Scientist: The target is peptide methionine sulfoxide reductase MsrA from Ureaplasma diversum.

Target sequence: MIKKIYLAAGCFWGVQKYFDSIDGIVSSNVGYAQGNVANPSYQQVCTGNTNHTETIEIEYDDQIIDLVTILDHYFHITDPFSLNQQGHDIGTQYRSGIYYLDSEQETIVKDYVANLQQQVNRKIVVETLPFSCFYLAEEYHQKYLNKNPTGYCHFNVNAKLNSFKK

Starting binder: GMKLKLKVPREEVENILKVVEEKFKGKDAELEVFRPEDEDGKYFWANVEVDGMKYYMIFDAKTGEELASRSKRLN

Predicted complex (target, then binder):
């Protein structure tokens, strides 16, 4: 069954490259989610006045990869203690979040985060919210690191792929 | 001053050079401008190193408008 989920983990350029490299992720789009402006431009989102996050929409085949494994990957690349910042990218559009589509996903996401919170002494600031909206980002944002392999990324994609569950 | 590494003909990017010169006016910068091979000419991509920072920029090839920018501190 092909399932969908929305993930915010900072600059979506690196996040898309990372998730596109994982078996079971069948497609992805980057865009703007959870804000209060319809069809925002990149420039509007960068003002911080739209409440949108930079977000990846992923479709996954649940016979190949389950949501728990997707969350393992998410927390592998995301600093869960960093409020409104990932790497050097500062702003509310870079806040971390997991936006679920139904009650099954809600249970999995919230149980995952609750279990993680029990293992650490710092407050996890990743928002876990029902999905409300997603607007596709401009074409030049899609597959950025495929088009520009030496481009900007707030983390090392290959290092993270190689170190997953080690 | 600005040190240029152009991987595209200079005449195609004169407007981008003006935008970058104005944005970093009075500073010593290194600018690389290129077009990825699998693009259809819609964009010019630019890297600017200045004041210990590297900027990763995307420009509209037709209008010369800055479309996106990310930056990080070198080292």
């Amino acid at each position: 069954m092909i399932k969908k989920i929305y993930l915010a983990a900072g600059c979506f350029w690196g996040v898309q490259k990372y998730f596109d490299s994982i078996d079971g992720i069948v497609s992805s789009n980057v865009g703007y989610a959870q804000g209060n402006v319809a069809n925002p431009s990149y420039q509007q989102v960068c003002t911080g006045n739209t409440n949108h996050t930079e977000t990846i929409e992923i479709e996954y085949d649940d016979q190949i990869i389950d949501l728990v494994t997707i969350l393992d990957h998410y927390f592998h690349i995301t600093d869960p203690f960093s409020l409104n910042q990932q790497g050097h990218d500062i702003g509310t559009q870079y806040r971390s979040g997991i936006y679920y589509l139904d009650s099954e996903q809600e249970t999995i996401v919230k149980d995952y985060v609750a279990n993680l919170q029990q293992q650490v002494n710092r407050k996890i600031v990743v928002e876990t919210l029902p999905f409300s909206c997603f607007y596709l980002a401009e074409e030049y944002h899609q597959k950025y690191l495929n088009k520009n392999p030496t481009g900007y990324c707030h983390f090392n994609v290959n290092a993270k792929l190689n170190s997953f569950k080690k | 001053g600005m040190k240029l590494k152009l991987k595209v003909p200079r005449e195609e990017v004169e407007n981008i050079l003006k935008v970058v010169e104005e944005k970093f006016k009075g500073k010593d910068a290194e600018l690389e401008v290129f077009r990825p091979e699998d693009e259809d000419g819609k964009y010019f991509w630019a890297n600017v190193e200045v004041d210990g920072m590297k900027y990763y920029m995307i420009f509209d090839a037709k209008t010369g408008e800055e479309l996106a920018s990310r930056s990080k501190r070198l080292n």

Colleague: Every structure and binding outcome here comes from computation rather than experiment.

Scientist: Would the binder bind better or worse after I to V at position 16 and R to K at position 70?

Colleague: Better, by prediction, so both mutations carry forward. Position 16, in the binder's first helix, makes no lasting target contact either way. On strand 5, K70 keeps the arginine's salt bridge to the target's E54 and its packing against C11, W13, Y42 and Y152, but hydrogen bonds to Y94 instead of Y42. A slimmer cation may suit this aromatic pocket, though neither mutation is tested alone.

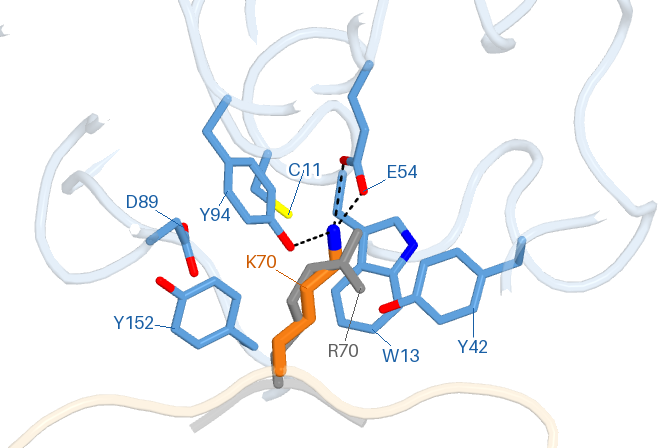
R to K at position 70 near the target's W13, Y42, E54 and Y94, with the old side chain gray, the new one orange and target residues blue. In every panel, a dashed line is a polar contact in that particular model; the description keeps to bonds found in a majority of the models.

Scientist: Should I expect E to N at position 37 with A to I at position 68 to leave binding intact, or change it?

Colleague: Expect a change for the worse, so neither is kept. Loop position 37 only grazes the target's K147, before and after. On strand 5, A68 rests against the target's Y42, while isoleucine also reaches W13, Y140 and H141. The binder's K70 gains a salt bridge to D89, but its Y43 and L67 lose hydrogen bonds to E139 and Y140, and its I58 leaves W13. The added bulk may displace neighbouring contacts.

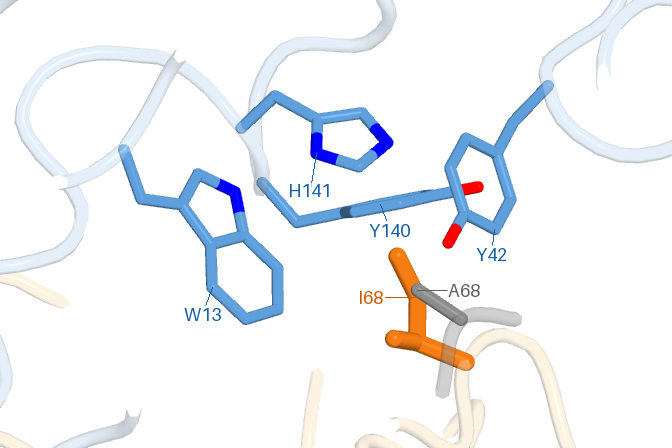
A to I at position 68, with the target's W13, Y42, Y140 and H141.

Scientist: Is E to L at position 39, together with S to K at position 71, favourable or unfavourable for binding?

Colleague: Favourable in the predictions, and both join the best design so far. The binder's loop residue E39 forms a salt bridge with the target's K147, but also lies near the negative E139. Leucine gives up the bridge, removes that repulsion and packs against E139, Y140 and K147. Position 71, on strand 5, only brushes the target either way. The leucine is the likelier cause, although the pair is not separated.

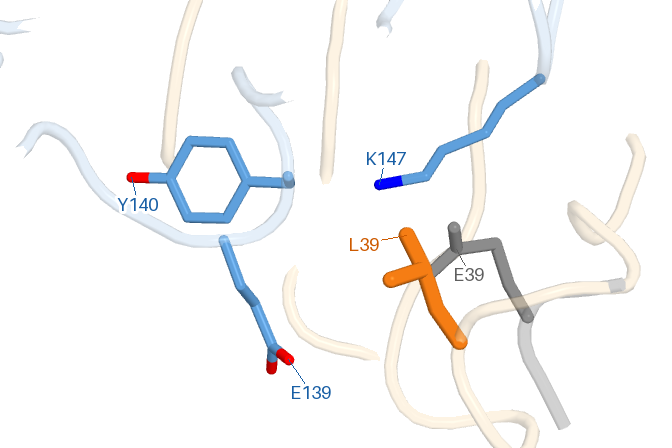
E to L at position 39, with the target's E139, Y140 and K147.

Scientist: D to S at position 38 and I to Q at position 58: good idea or bad idea?

Colleague: Bad idea; predicted binding drops sharply, and the mutant has no reliable bound structure. In the best design so far, the loop residue D38 touches the target's K147, and I58 on strand 4 nestles against its W13, Y140 and Y144. A polar amide plausibly fits poorly among those rings, though the serine could contribute too.

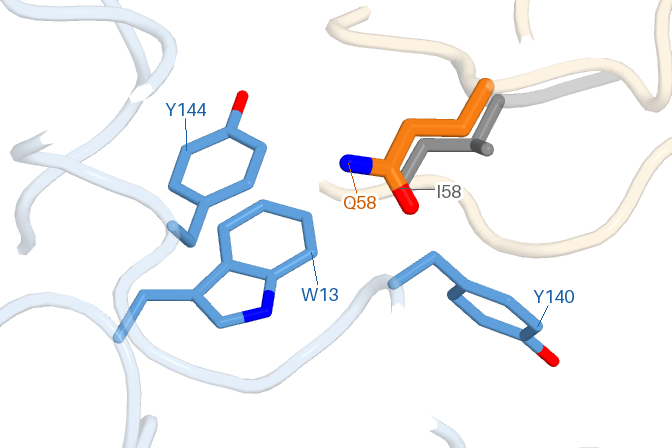
I to Q at position 58, with the target's W13, Y140 and Y144.

Scientist: After L to Y at position 67, how well does the binder bind?

Colleague: Less well than before, the predictions say, so leucine stays. Both residues, on strand 5, pack against the target's Y140 and hydrogen bond through their backbone to its Q43. The unchanged contacts don't explain the loss.

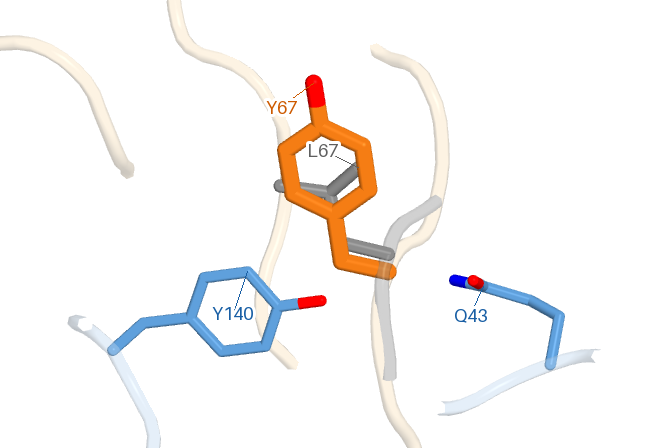
L to Y at position 67, with the target's Q43 and Y140.

Scientist: Is it true that L to F at position 67 binds more poorly than the best design so far, or is it otherwise?

Colleague: It is predicted to bind far more poorly. F67 retains the contacts with the target's Q43 and Y140, but the binder's S69 loses its backbone hydrogen bond to Y42. With tyrosine also losing ground, I infer that a rigid ring fits here less comfortably than leucine.

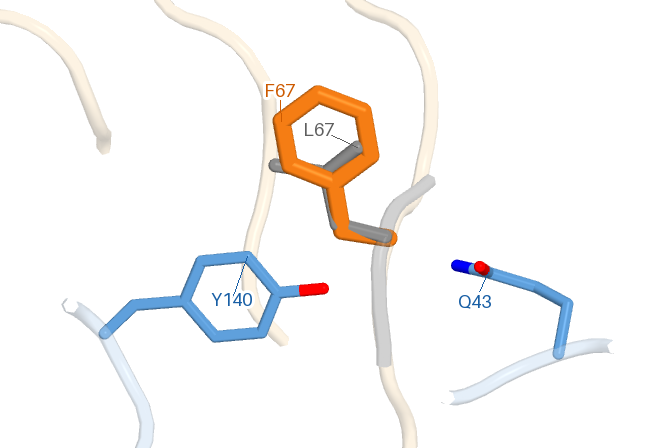
L to F at position 67, with the target's Q43 and Y140.

Scientist: Would binding be better or worse after W to Y at position 45?

Colleague: Better, as modelled, and this becomes the best design so far. On strand 3, W45 lies against the target's Y144 and N148. Tyrosine preserves that, adds packing with K147 and hydrogen bonds to the backbone of Y140. The binder's P36 now meets K147, and its N47 hydrogen bonds to N148. The smaller ring may let the surfaces settle together while its hydroxyl anchors it.

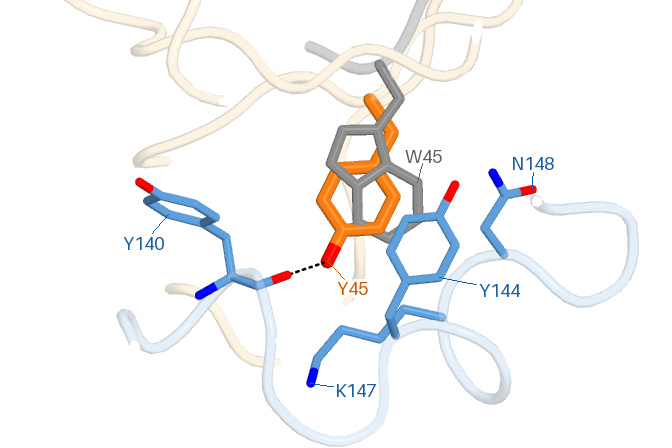
W to Y at position 45, with the target's Y140, Y144, K147 and N148.

Scientist: Should I expect L to E at position 39 with Y to A at position 45 to preserve binding or change it?

Colleague: Expect a large change for the worse, with no trustworthy placement of the binder. Alanine removes the ring and hydroxyl that engage the target's Y140, Y144, K147 and N148, while glutamate restores a negative charge near its E139. Earlier designs dock with E39, so I suspect the alanine more.

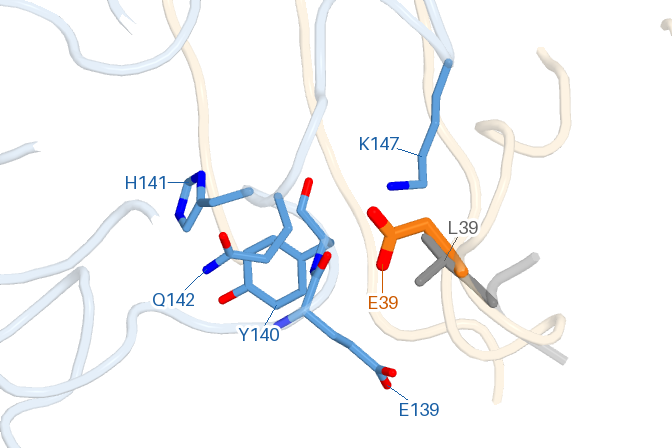
L to E at position 39, laid onto the earlier design's pose, with the target's E139, Y140 and K147.

Scientist: Is Y to M at position 56, plus A to G at position 68, favourable or unfavourable?

Colleague: Strongly unfavourable by prediction, and no convincing complex emerges. The binder's Y56, on strand 4, normally covers the target's G151 and Y152, and its A68 touches Y42. Methionine lacks the flat ring, while glycine removes a methyl group and tends to destabilise strands. Either could be responsible.

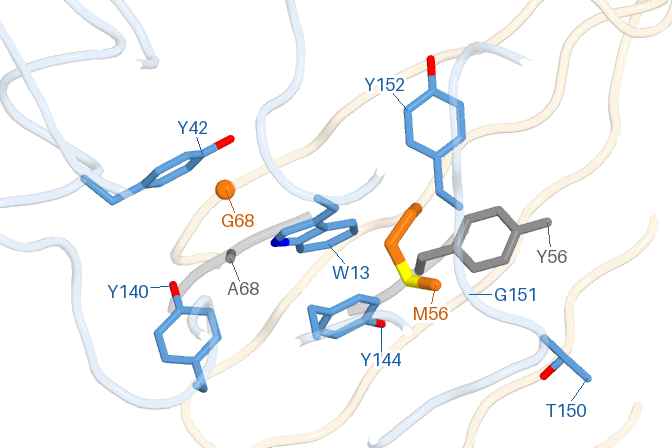
Y to M at position 56 and A to G at position 68, with target residues including Y42, G151 and Y152.

Scientist: Y to E at position 45 and K to R at position 72: good or bad for binding?

Colleague: Bad; computed binding falls steeply, leaving no dependable pose. K72, on strand 5, leans on the target's Y152, and arginine at least keeps its charge. Glutamate is the more drastic substitution, putting a charge where a ring meets the target's Y144. That seems the likelier problem, but it is not isolated.

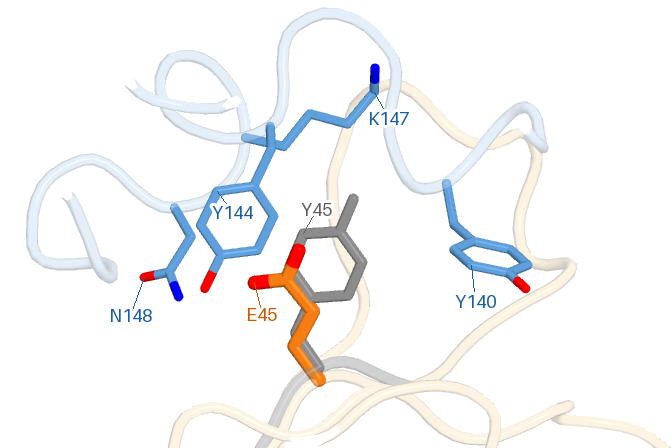
Y to E at position 45, laid onto the earlier design's pose, with the target's Y140, Y144, K147 and N148.

Scientist: After Y to Q at position 45 alone, how well does it bind?

Colleague: Much less well, according to the predictions. Glutamine hydrogen bonds to the target's Y144, but loses the tyrosine's packing and its bond to the Y140 backbone. The binder's F34 and N47 also let go of N148. New backbone hydrogen bonds from its E37 and L67 apparently cannot make up for the ring.

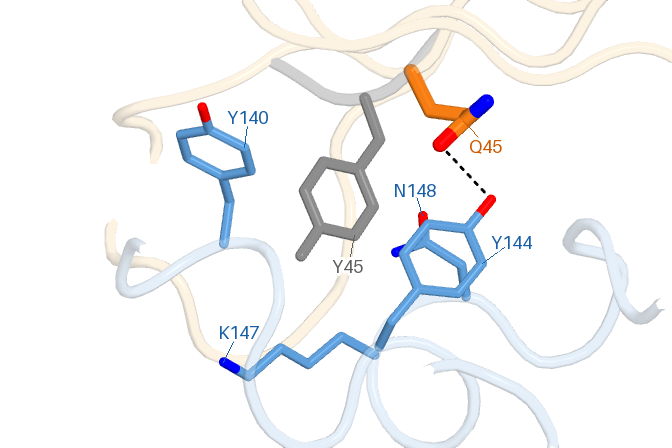
Y to Q at position 45, with the target's Y140, Y144, K147 and N148.

Scientist: Is it true that P to R at position 36 with Y to S at position 45 weakens binding, or is it otherwise?

Colleague: It weakens predicted binding greatly. In the loop, R36 keeps the proline's contact with the target's K147 and adds hydrogen bonds to the backbone of Y140 and Q142. S45 bonds to N148 but supplies none of the ring's packing, and the binder's L39 leaves K147. Polar contacts again seem a poor substitute, though the mutations may share the blame.

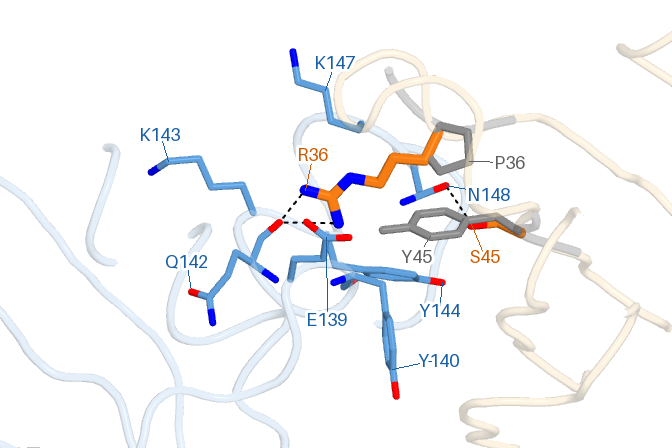
P to R at position 36 and Y to S at position 45, with target residues including Y140, Q142, K147 and N148.

Scientist: Better or worse after L to M at position 39?

Colleague: Worse, the modelling suggests, so L39 remains. Methionine still touches the target's E139 and K147 but misses Y140. The binder's P36 also loses K147, and its N47 loses the bond to N148. Leucine's branched shape may fill this spot better than a flexible chain.

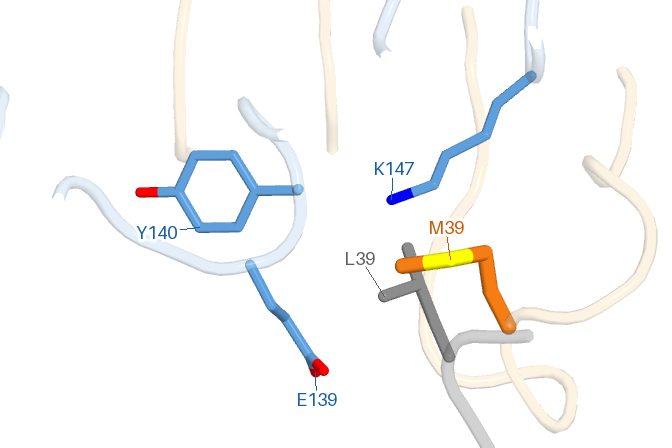
L to M at position 39, with the target's E139, Y140 and K147.

Scientist: Should I expect Y to K at position 45 to leave binding intact, or alter it?

Colleague: Expect it to get much worse, with no credible docked arrangement. Lysine gives up the aromatic face against the target's Y144 and would bring a positive charge near its K147. Since neutral glutamine also fares badly, losing the ring may be reason enough.

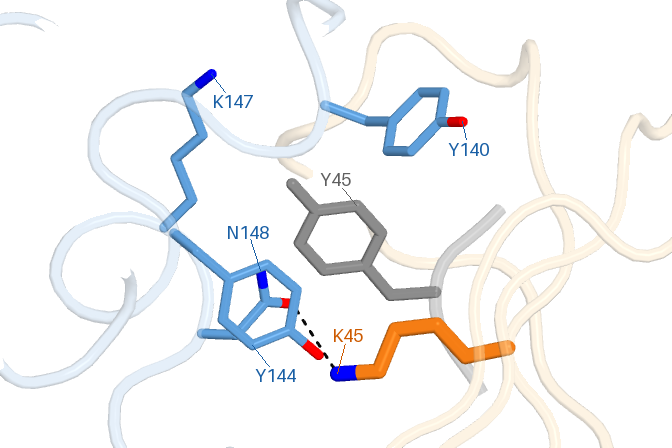
Y to K at position 45, with the target's Y140, Y144, K147 and N148.

Scientist: Is L to F at position 39, with L to A at position 67, favourable or unfavourable?

Colleague: Very unfavourable, as computed. F39 makes no persistent contact where leucine meets the target's E139, Y140 and K147, and the binder's K42 and Y43 both lose their hold on E139. A67 still touches Y140 and bonds to Q43, even adding a backbone bond to Y140. The losses cluster near position 39, suggesting a disturbed loop, but the alanine cannot be cleared.

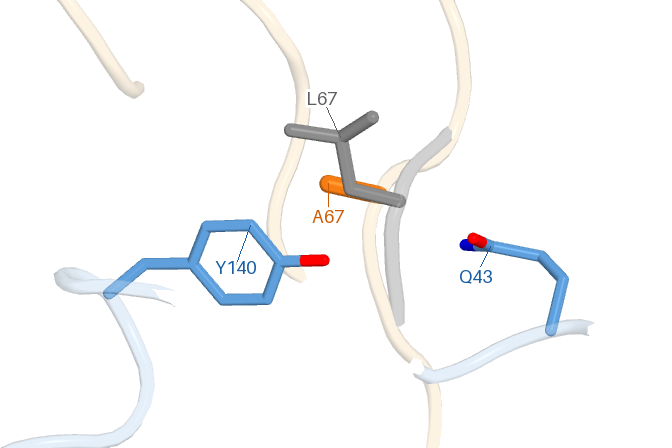
L to A at position 67, with the target's Q43 and Y140.

Scientist: Which design is best overall?

Colleague: The one carrying V16, L39, Y45, K70 and K71. It has a confidently modelled interface and is predicted to bind far better than the start.

Final binder: GMKLKLKVPREEVENVLKVVEEKFKGKDAELEVFRPEDLDGKYFYANVEVDGMKYYMIFDAKTGEELASKKKRLN

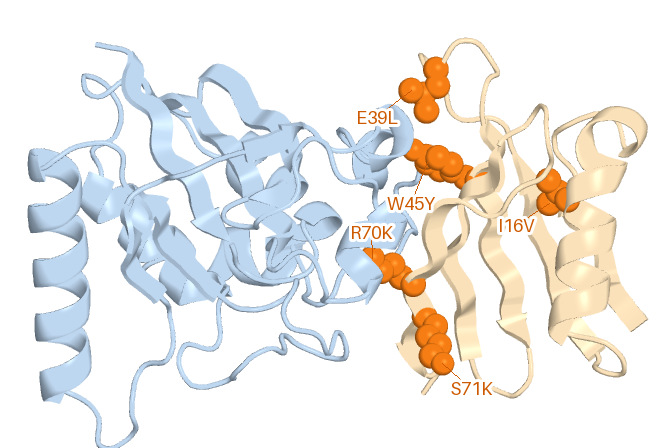
The whole final complex, with the target pale blue, the binder pale orange and side chains that differ from the start as orange spheres.

Scientist: What does this target want from a binder?

Colleague: The predictions favor a sheet that packs against the target's aromatic residues, supported by well-placed polar contacts. The clearest preference is an aromatic ring at binder position 45, with tyrosine ahead of tryptophan. Leucine does best of the residues tried at 39 and 67, both beside the target's Y140.

Evidence from paired mutations is less certain. It favors hydrophobic I58 among the target's W13, Y140 and Y144, aromatic Y56 over its G151 and Y152, small A68 against its Y42, and K70 reaching its E54 and Y94. The binder's K42 and Y43 hold the target's E139, though neither is mutated here.

The predictions argue against small, charged or non-aromatic polar residues at binder position 45, rings at 67, and probably a negative charge at 39 or extra bulk at 68. New hydrogen bonds appear to be a poor trade for well-fitted packing.